# Mutating a nanobody against a DUF6129 domain-containing protein

Target, a DUF6129 domain-containing protein or one domain of it: MAVAATELTEIERMLGSPEAVTQAFLALRQKFPHLAWIRCDASDVTETPYRSVGAFDLHLLDSADHCAQITDDPGRATGIVLAKRAAGS

Starting nanobody binder, numbered sequentially rather than by an antibody scheme: QVQLVESGGGVVQAGGSLRLSCAASGSNFVILYMAWYRQAPGNVRRLVAAINAESGGTNYEDSVRGRFTISRDNAENTVSLQMNSLKPEDTAIYYCNVIQRDVNSPIQDMSWGQGTQVTVSS

Predicted structure:
Amino acid sequence: MAVAATELTEIERMLGSPEAVTQAFLALRQKFPHLAWIRCDASDVTETPYRSVGAFDLHLLDSADHCAQITDDPGRATGIVLAKRAAGS
Amino acid sequence: QVQLVESGGGVVQAGGSLRLSCAASGSNFVILYMAWYRQAPGNVRRLVAAINAESGGTNYEDSVRGRFTISRDNAENTVSLQMNSLKPEDTAIYYCNVIQRDVNSPIQDMSWGQGTQVTVSS
Repeated sequence: MAVAATELTEIERMLGSPEAVTQAFLALRQKFPHLAWIRCDASDVTETPYRSVGAFDLHLLDSADHCAQITDDPGRATGIVLAKRAAGS
Repeated sequence: QVQLVESGGGVVQAGGSLRLSCAASGSNFVILYMAWYRQAPGNVRRLVAAINAESGGTNYEDSVRGRFTISRDNAENTVSLQMNSLKPEDTAIYYCNVIQRDVNSPIQDMSWGQGTQVTVSS
């Protein structure tokens, strides 16, 4: 259950769109229902983001092996953590 | 959102033991994954131990396997980390990590504790 490069490109495009920020999560989940979508506050995540786009830090999640942990490898990713940065940061 | 409260950190001599606890509180949530991470000075935060709340399956960092035991209490939504045979290299801030969802929604959230310091002196 890997995240393809073409999927990452579209995810980044959608996150960078001038559309309403509050609806980005729902739109992404609808378009990519095969990925797990997880919200988090960016202030809680000290790990280096895979990408930073718009109001969000994007992290890849590997939920194999009885745990869910952040990964840098799209080939191991089964989900996405969207960590929202505080306004005016 | 789930609130996480960590306890059990402190200063201990090499060879000693500590037990960390993390209690999750809130309303209308189901826990999916629970974990402990640690961050030593000058290093990135890394997984120490994890437990899948549904299956009970566990995973451990190689350096703690056989010394640390993660366990959970479903009735109290508490995860614990029993740390035995502590070494100076176990010195770090330990963070509780939980992935949960609302019982009424497919939306999942990740929560972190504030961190608890563990210091192992030689």

All structures, and all judgments of whether a mutation strengthens, weakens or preserves binding, are computed rather than measured.

## Round 1: A50G, N59F, D109L

In the binder's CDR2, Ala50 and Asn59 rest against target Cys67, while Asp109 in CDR3 forms a salt bridge with target Arg39. Predicted affinity after these mutations stands about level with that of the starting design, which remains the running best.

Gly50 only grazes the target, Phe59 keeps the Cys67 contact, and Leu109 lies against Arg39. The salt bridge may be replaceable, since arginine also offers a hydrocarbon stem for nonpolar contact.

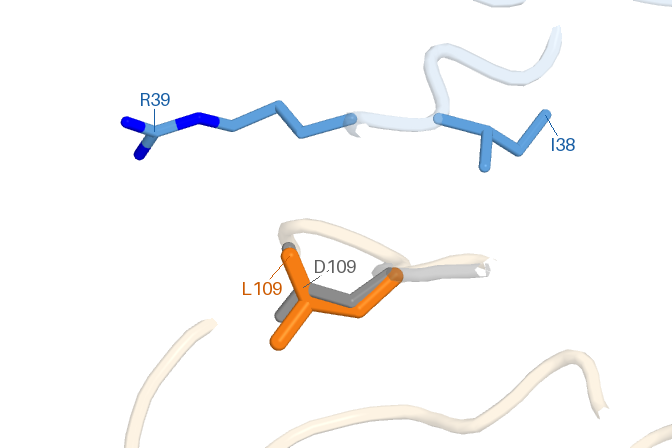
D109L beside target Ile38 and Arg39, with the old side chain in gray, the new one in orange and target residues in blue. Each close-up shows one of several predicted models, with close polar atoms joined by dashes; the text goes by what most predictions agree on, which may be fewer bonds.

## Round 2: Y33K, N52D, D109G

Binder Tyr33 in CDR1 covers target His66, Cys67 and Ala68, Asn52 in CDR2 touches His66, and Asp109 pairs with Arg39. For this variant, the predicted strength of binding shrinks, and it is discarded.

Asp52 still meets His66, but Lys33 and Gly109 scarcely reach the target. Losing contact at both the target's loop and its strand probably explains the decline.

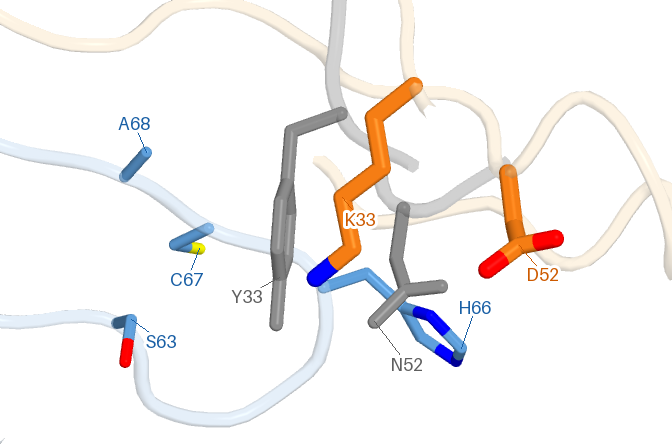
Y33K and N52D near target Ser63, His66, Cys67 and Ala68.

## Round 3: N52H, G57T, Q108L, D109L

Binder Asn52 touches target His66, which Gly57 in CDR2 only brushes. In CDR3, Gln108 lies on target Ile38 and pairs backbone to backbone with Arg39, the partner of Asp109. For binding to the target, the combination is predicted to be detrimental, and it is dropped.

No reliable binding geometry emerges, so contacts cannot identify the cause.

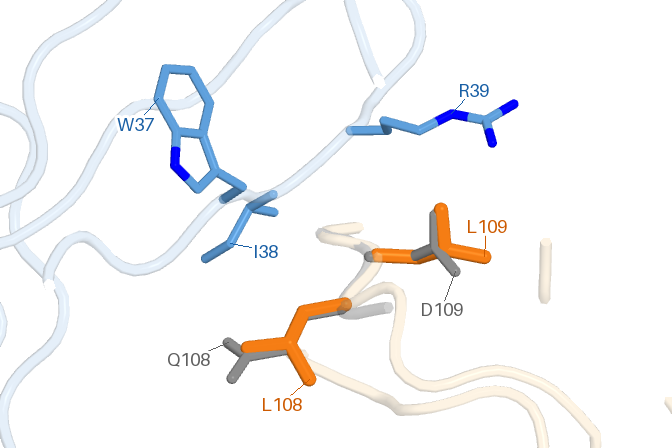
Q108L and D109L beside target Trp37, Ile38 and Arg39.

## Round 4: N52Y, T58F, P106F, D109L

Binder Asn52 and, marginally, Thr58 meet target His66, while CDR3 residues Pro106 and Asp109 contact target Arg29 and Arg39, respectively. Compared with the running best, these mutations produce looser predicted binding and are not kept.

The placement is again uncertain. Three new aromatic rings may be difficult to accommodate, although none is tested alone.

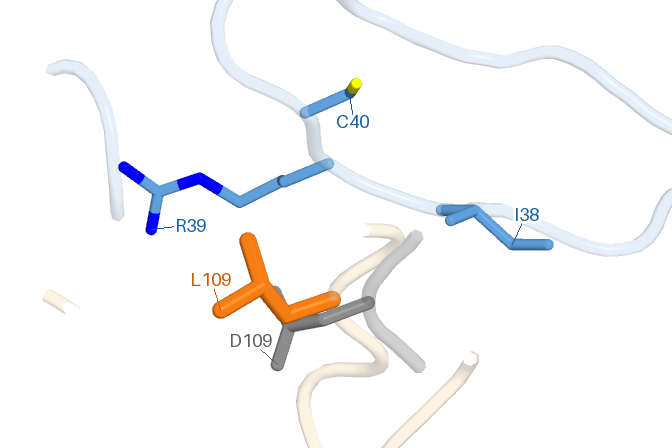
D109L with target Ile38, Arg39 and Cys40.

## Round 5: Y33F, N52L, S55E, P106V

Binder Tyr33, Asn52 and, faintly, Ser55 in CDR2 face the target loop around His66, and Pro106 touches the target helix at Arg29. These mutations likely make the binder neither tighter nor looser, so the running best stands.

Phe33 retains target Cys67 and Ala68, Leu52 and Val106 keep their predecessors' partners, and Glu55 stays peripheral. Largely preserved packing may explain the tie, and the Tyr33 hydroxyl appears dispensable here.

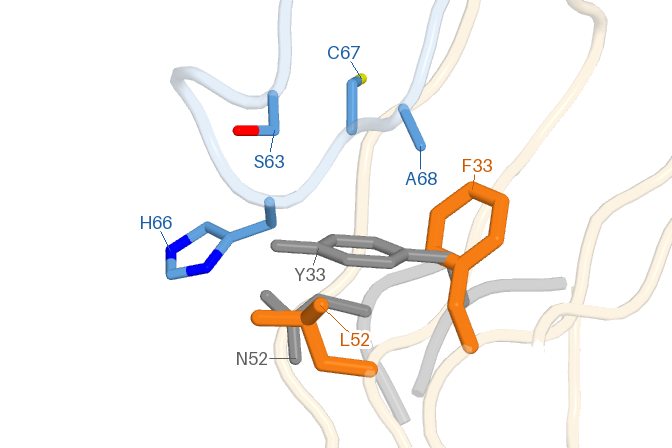
Y33F and N52L near target Ser63, His66, Cys67 and Ala68.

## Round 6: A50L, I51T, G57D, D109W

Binder Ala50 sits against target Cys67, its CDR2 neighbors Ile51 and Gly57 skim His66, and Asp109 pairs with Arg39. What this variant is predicted to do to binding is reduce it, and it is set aside.

The complex cannot be modelled with confidence, leaving the loss unassigned among the CDR2 mutations and the tryptophan.

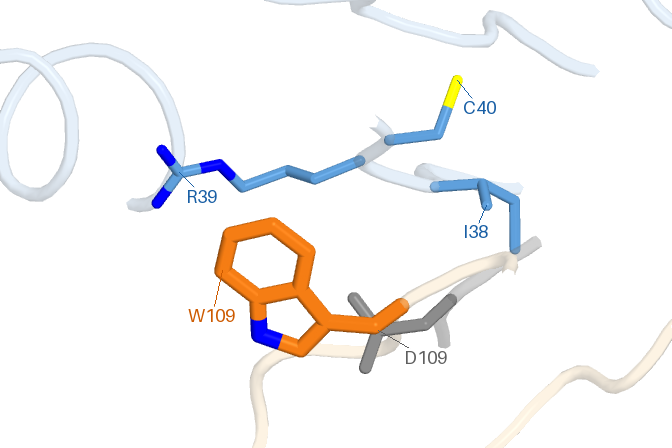
D109W beside target Ile38, Arg39 and Cys40.

## Round 7: E54G

Binder Glu54 in CDR2 has no consistent contact with the target. Predicted affinity after E54G stands above that of the running best, and the mutation is carried forward.

Gly54 makes no steady contact either. However, binder Tyr33 gives up target His66 and gains a hydrogen bond to the Ala68 backbone, while binder Ile107 reaches target Leu26. The benefit seems indirect: glycine may let CDR2 settle differently, or removing a negative charge may suit this acidic target.

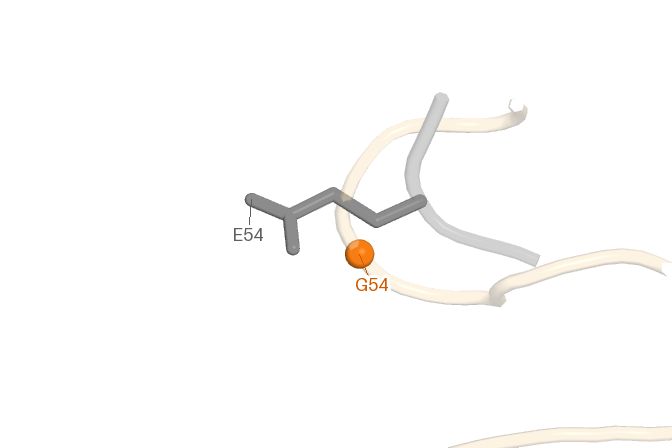
E54G, with no target residue close enough to be drawn.

## Round 8: I107S, D109Q, M110Y

In the binder's CDR3, Ile107 contacts target Phe25, Leu26 and Arg39, and Asp109 bridges to Arg39. Met110 pairs with the Arg39 backbone and touches Cys40. For this variant, the predicted strength of binding shrinks sharply, and it is rejected.

No dependable pose results. Serine removes hydrophobic surface, and tyrosine puts a rigid ring in place of a flexible chain; either could disturb pairing with the target strand.

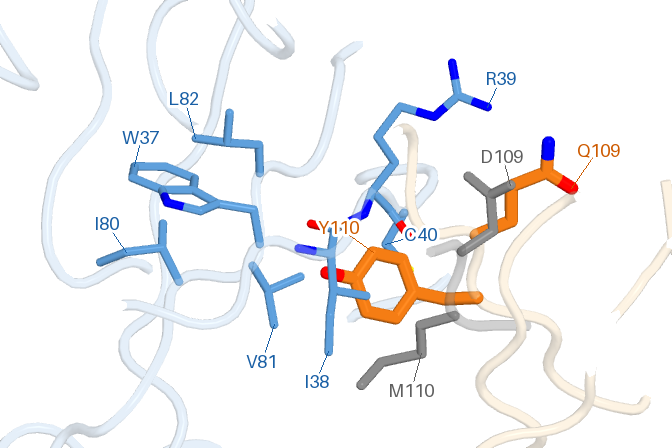
M110Y and D109Q, laid onto the earlier design's pose, with target Trp37 to Cys40 and Ile80 to Leu82.

## Round 9: Y33E, Q108E, M110Y

Binder Tyr33 contacts target Cys67 and Ala68, while Gln108 and Met110 flank the Arg39 backbone, touching Ile38 and Cys40. For binding to the target, these mutations are predicted to be strongly detrimental, and none is retained.

The variant has no trustworthy placement. M110Y recurs, but two new carboxylates at largely nonpolar sites could also contribute.

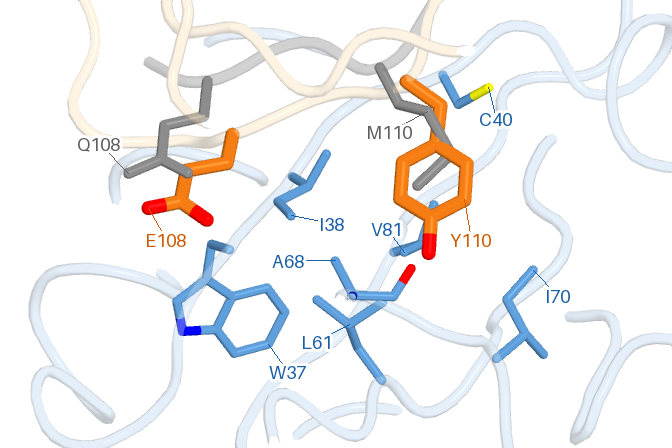
M110Y and Q108E, laid onto the earlier design's pose, with target residues including Ile38, Cys40, Ile70 and Val81.

## Round 10: Y33R, T58V, I99Y, Q108F

Binder Tyr33 lies on target Cys67 and Ala68, and Thr58 grazes His66. Ile99 and Gln108, both in CDR3, share target Ile38. Compared with the running best, the mutations produce much looser predicted binding and are discarded.

The binding mode is unresolved. Two aromatic rings might crowd Ile38, or arginine might suit the Ala68 site poorly.

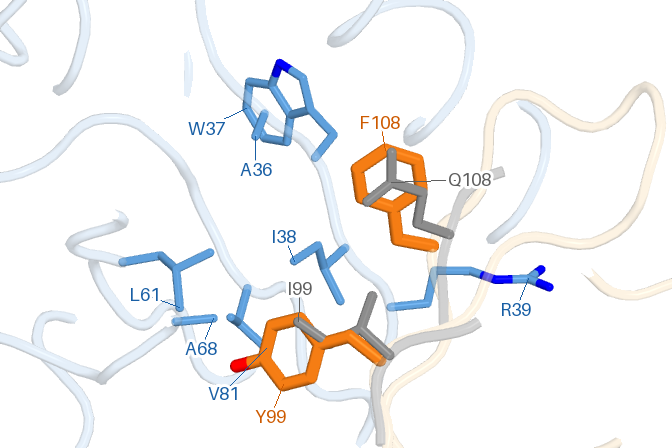
Q108F and I99Y, laid onto the earlier design's pose, with target residues including Trp37, Ile38, Arg39 and Val81.

## Round 11: Y33Q, G57Y, P106E, Q108L

Binder Tyr33 hydrogen-bonds to the target Ala68 backbone, Gly57 brushes His66, Pro106 touches Arg29, and Gln108 lies on Ile38. These mutations likely make the nanobody a tighter binder, and all four enter the running best.

Gln33 preserves the hydrogen bond and the packing against target Cys67 and Ala68. Tyr57 now rests on His66, and Leu108 offers Ile38 a nonpolar partner while keeping the backbone pairing. Glu106 hardly reaches Arg29. Binder Tyr37 and Asn52 gain hydrogen bonds to the backbones of target Ile70 and His66, while binder Asn59 loses one to target Asp65.

A closer fit to the loop plausibly helps, but no single mutation can be credited. Q108L also appears in round 3, so its value may depend on its companions.

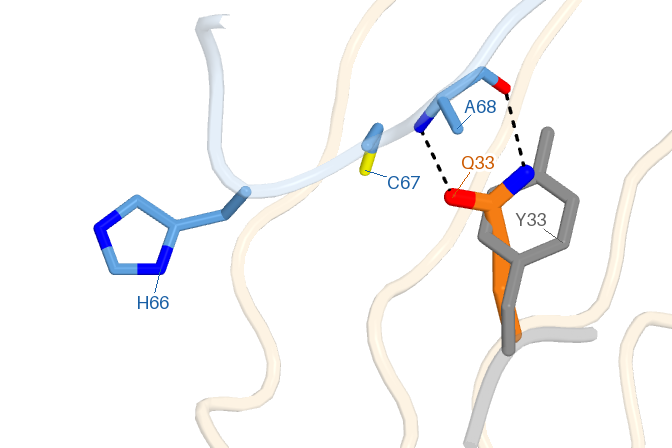
Y33Q beside target His66, Cys67 and Ala68.

## Round 12: N52Y, D109E, M110I

Binder Asn52 bonds to the target His66 backbone, Asp109 pairs with Arg39, and Met110 now contacts Cys40, Ile70 and Val81. What this variant is predicted to do to binding is reduce it greatly, so it is dropped.

No convincing complex forms in the model. Glutamate preserves the charge, but tyrosine may forfeit the asparagine's hydrogen bond, and branched isoleucine may lack methionine's reach.

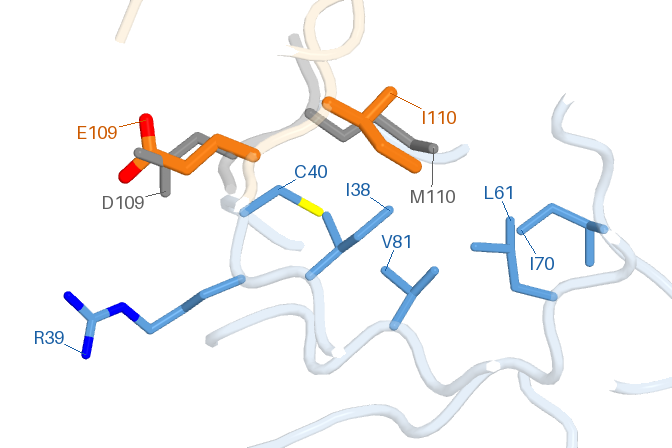
M110I and D109E with target Ile38, Arg39, Cys40, Leu61, Ile70 and Val81.

## Round 13: S55L, Y57S, L108T, D109S

Binder Ser55 skims target His66 and Tyr57 rests on it, while Leu108 and Asp109 engage Ile38 and Arg39. Predicted affinity after these mutations stands below that of the running best, which is unchanged.

Leu55 remains marginal, and both new serines make only glancing contact. Thr108 keeps the backbone pairing but loses target Ile38. The smaller side chains probably leave too much target surface uncovered.

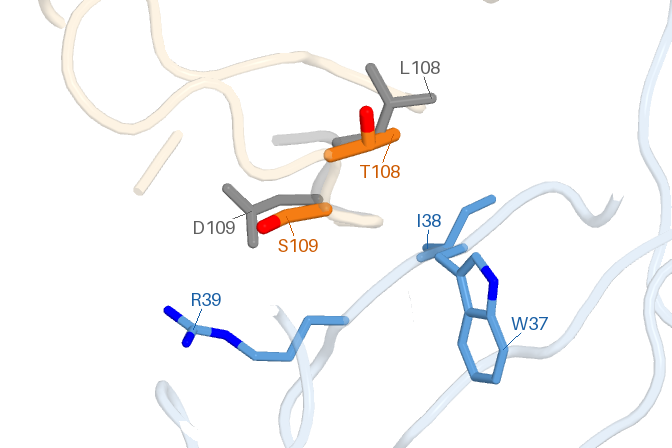
L108T and D109S beside target Trp37, Ile38 and Arg39.

## Round 14: L108H, D109S, M110Y

Binder Leu108, Asp109 and Met110 run along the target strand from Ile38 to Cys40. For this variant, the predicted strength of binding shrinks markedly, and it is not adopted.

Its position on the target is uncertain. The recurrence of M110Y among large losses casts suspicion on it, although both neighbors change too.

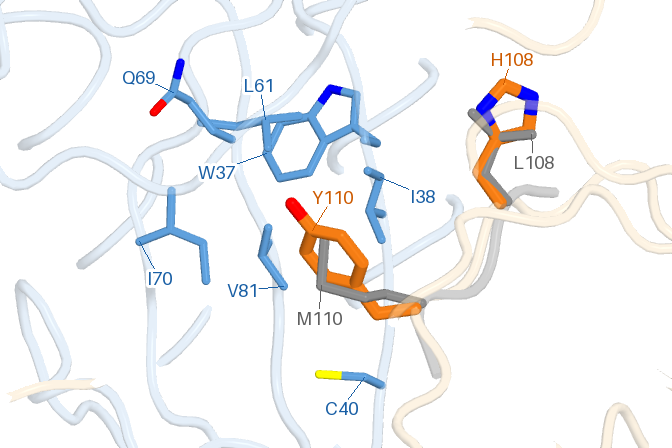
M110Y and L108H with target residues including Ile38, Cys40, Leu61, Ile70 and Val81.

## Round 15: L32K, S55N, D109W

Binder Leu32 in CDR1 has no steady target contact, Ser55 grazes target His66, and Asp109 holds the salt bridge to Arg39. For binding to the target, the combination is predicted to be beneficial, and it becomes the running best.

Lys32 stays off the interface, Asn55 hydrogen-bonds to target His66, and Trp109 lies across Arg39 and Cys40. The broad indole may compensate for the lost salt bridge, while the added bond and a more positive net charge could also help. D109W accompanies a loss in round 6, so it does not guarantee a gain.

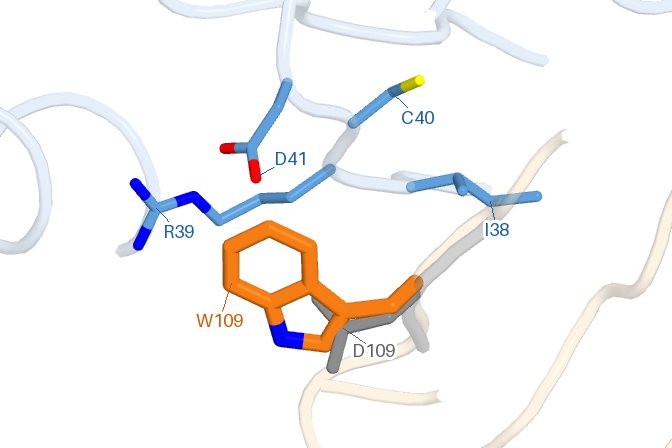
D109W beside target Ile38, Arg39, Cys40 and Asp41.

## Round 16: V30I

Binder Val30 in CDR1 makes no lasting contact with the target. Compared with the running best, V30I produces roughly equivalent predicted binding and is not kept.

Ile30 also stays clear of the target, which probably explains why its extra carbon matters little.

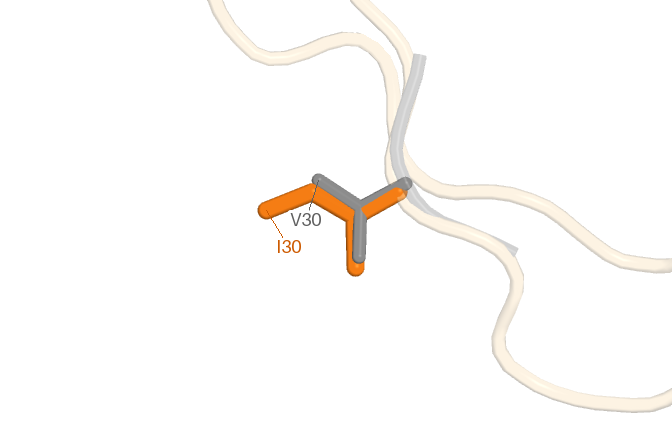
V30I, with no target residue near enough to be shown.

## Round 17: Q33M, I51G, I107Q, M110Y

Binder Gln33 bonds to the target Ala68 backbone, Ile51 brushes Cys67, Ile107 contacts Phe25 and Arg39, and Met110 reaches Cys40, Ile70 and Val81. These mutations likely make the nanobody a looser binder, and they are rejected.

The pose shifts. Met33 loses the hydrogen bond, Gly51 stays peripheral, and Gln107 trades target Phe25 for a bond to the Trp37 backbone. Tyr110 keeps the strand pairing and gains target Val45 and Leu61 but loses Val81. In the binder's framework, Tyr37 and Arg45 release target Ile70 and Glu47. Tyrosine can thus fit at position 110, though perhaps only by displacing other contacts.

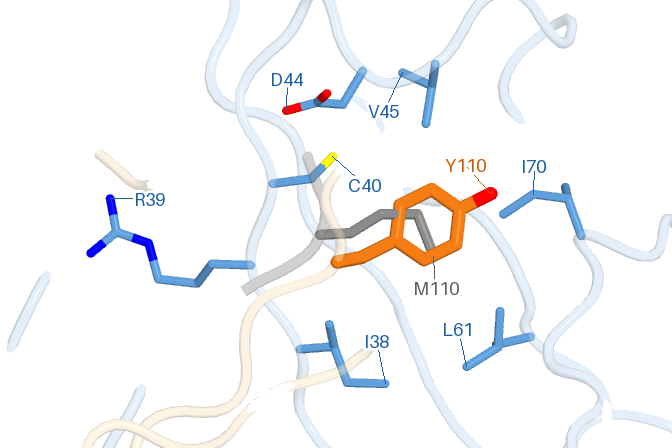
M110Y with target residues including Cys40, Val45, Leu61 and Ile70.

## Round 18: M34P, Q100W, D102Y

Binder Met34 in CDR1 and Gln100 and Asp102 in CDR3 all lack steady target contacts. What this variant is predicted to do to binding is essentially nothing, and the running best stays.

The replacements do not engage the target either, and small contact changes elsewhere in the binder have no apparent net effect.

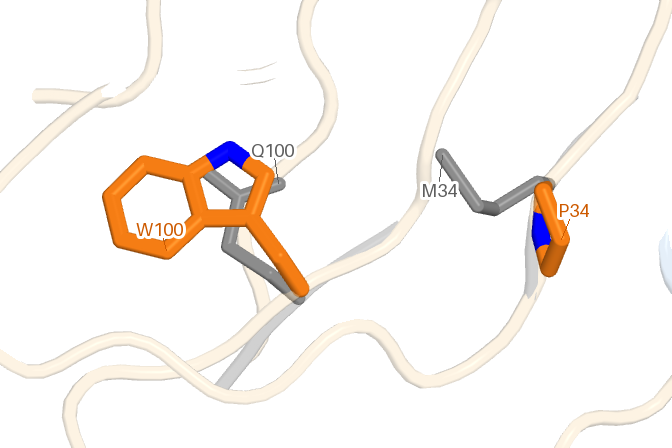
M34P and Q100W, with no target residue within drawing range.

## The final design

The overall best comes from round 15 and is predicted to bind far better than the starting design, with a confidently modelled interface. It carries L32K, Y33Q, E54G, S55N, G57Y, P106E, Q108L and D109W.

Final sequence: QVQLVESGGGVVQAGGSLRLSCAASGSNFVIKQMAWYRQAPGNVRRLVAAINAGNGYTNYEDSVRGRFTISRDNAENTVSLQMNSLKPEDTAIYYCNVIQRDVNSEILWMSWGQGTQVTVSS

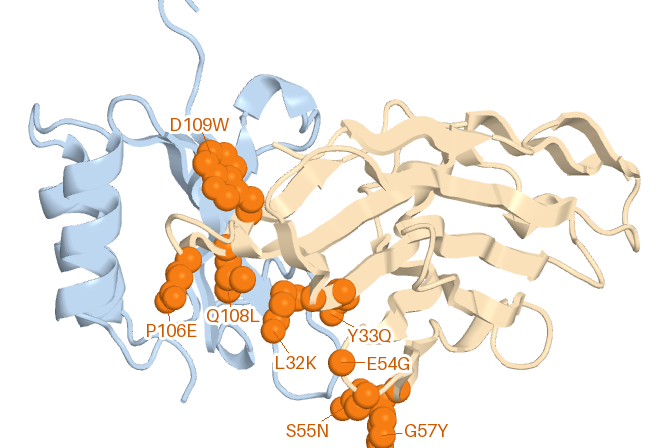
The whole final complex, with the target in pale blue, the binder in pale orange and side chains that differ from the start as orange spheres.

## What the target wants from a binder

The predictions favor a hydrophobic CDR3 paired backbone to backbone with target Arg39 through binder positions 108 and 110. Ile107 covers target Phe25, Ile99 and Leu108 meet Ile38, and Trp109 spans Arg39 and Cys40, with no salt bridge required. Flexible Met110 reaches target Cys40, Ile70 and Val81.

At the target's His66 to Ala68 loop, they favor uncharged hydrogen-bonding side chains, namely binder Gln33, Asn52 and Asn55, alongside aromatic Tyr57. Binder Ala50 and Asn59 border target Cys67. Glycine at binder position 54, the only gain isolated to one mutation, appears to act indirectly.

The binder's framework also contributes: Tyr37 bonds to the target Ile70 backbone, Arg45 engages Thr46 and Glu47, Leu47 touches Gln69, and Trp112 lies against Asp44, Val45 and Ile70.

The predictions disfavor replacing binder Met110 with tyrosine or isoleucine, charging position 33, placing rings at 52, making 107 polar, and shrinking 109 to glycine or serine. Each of these is seen only in combination with other mutations, so they are cautions rather than isolated effects.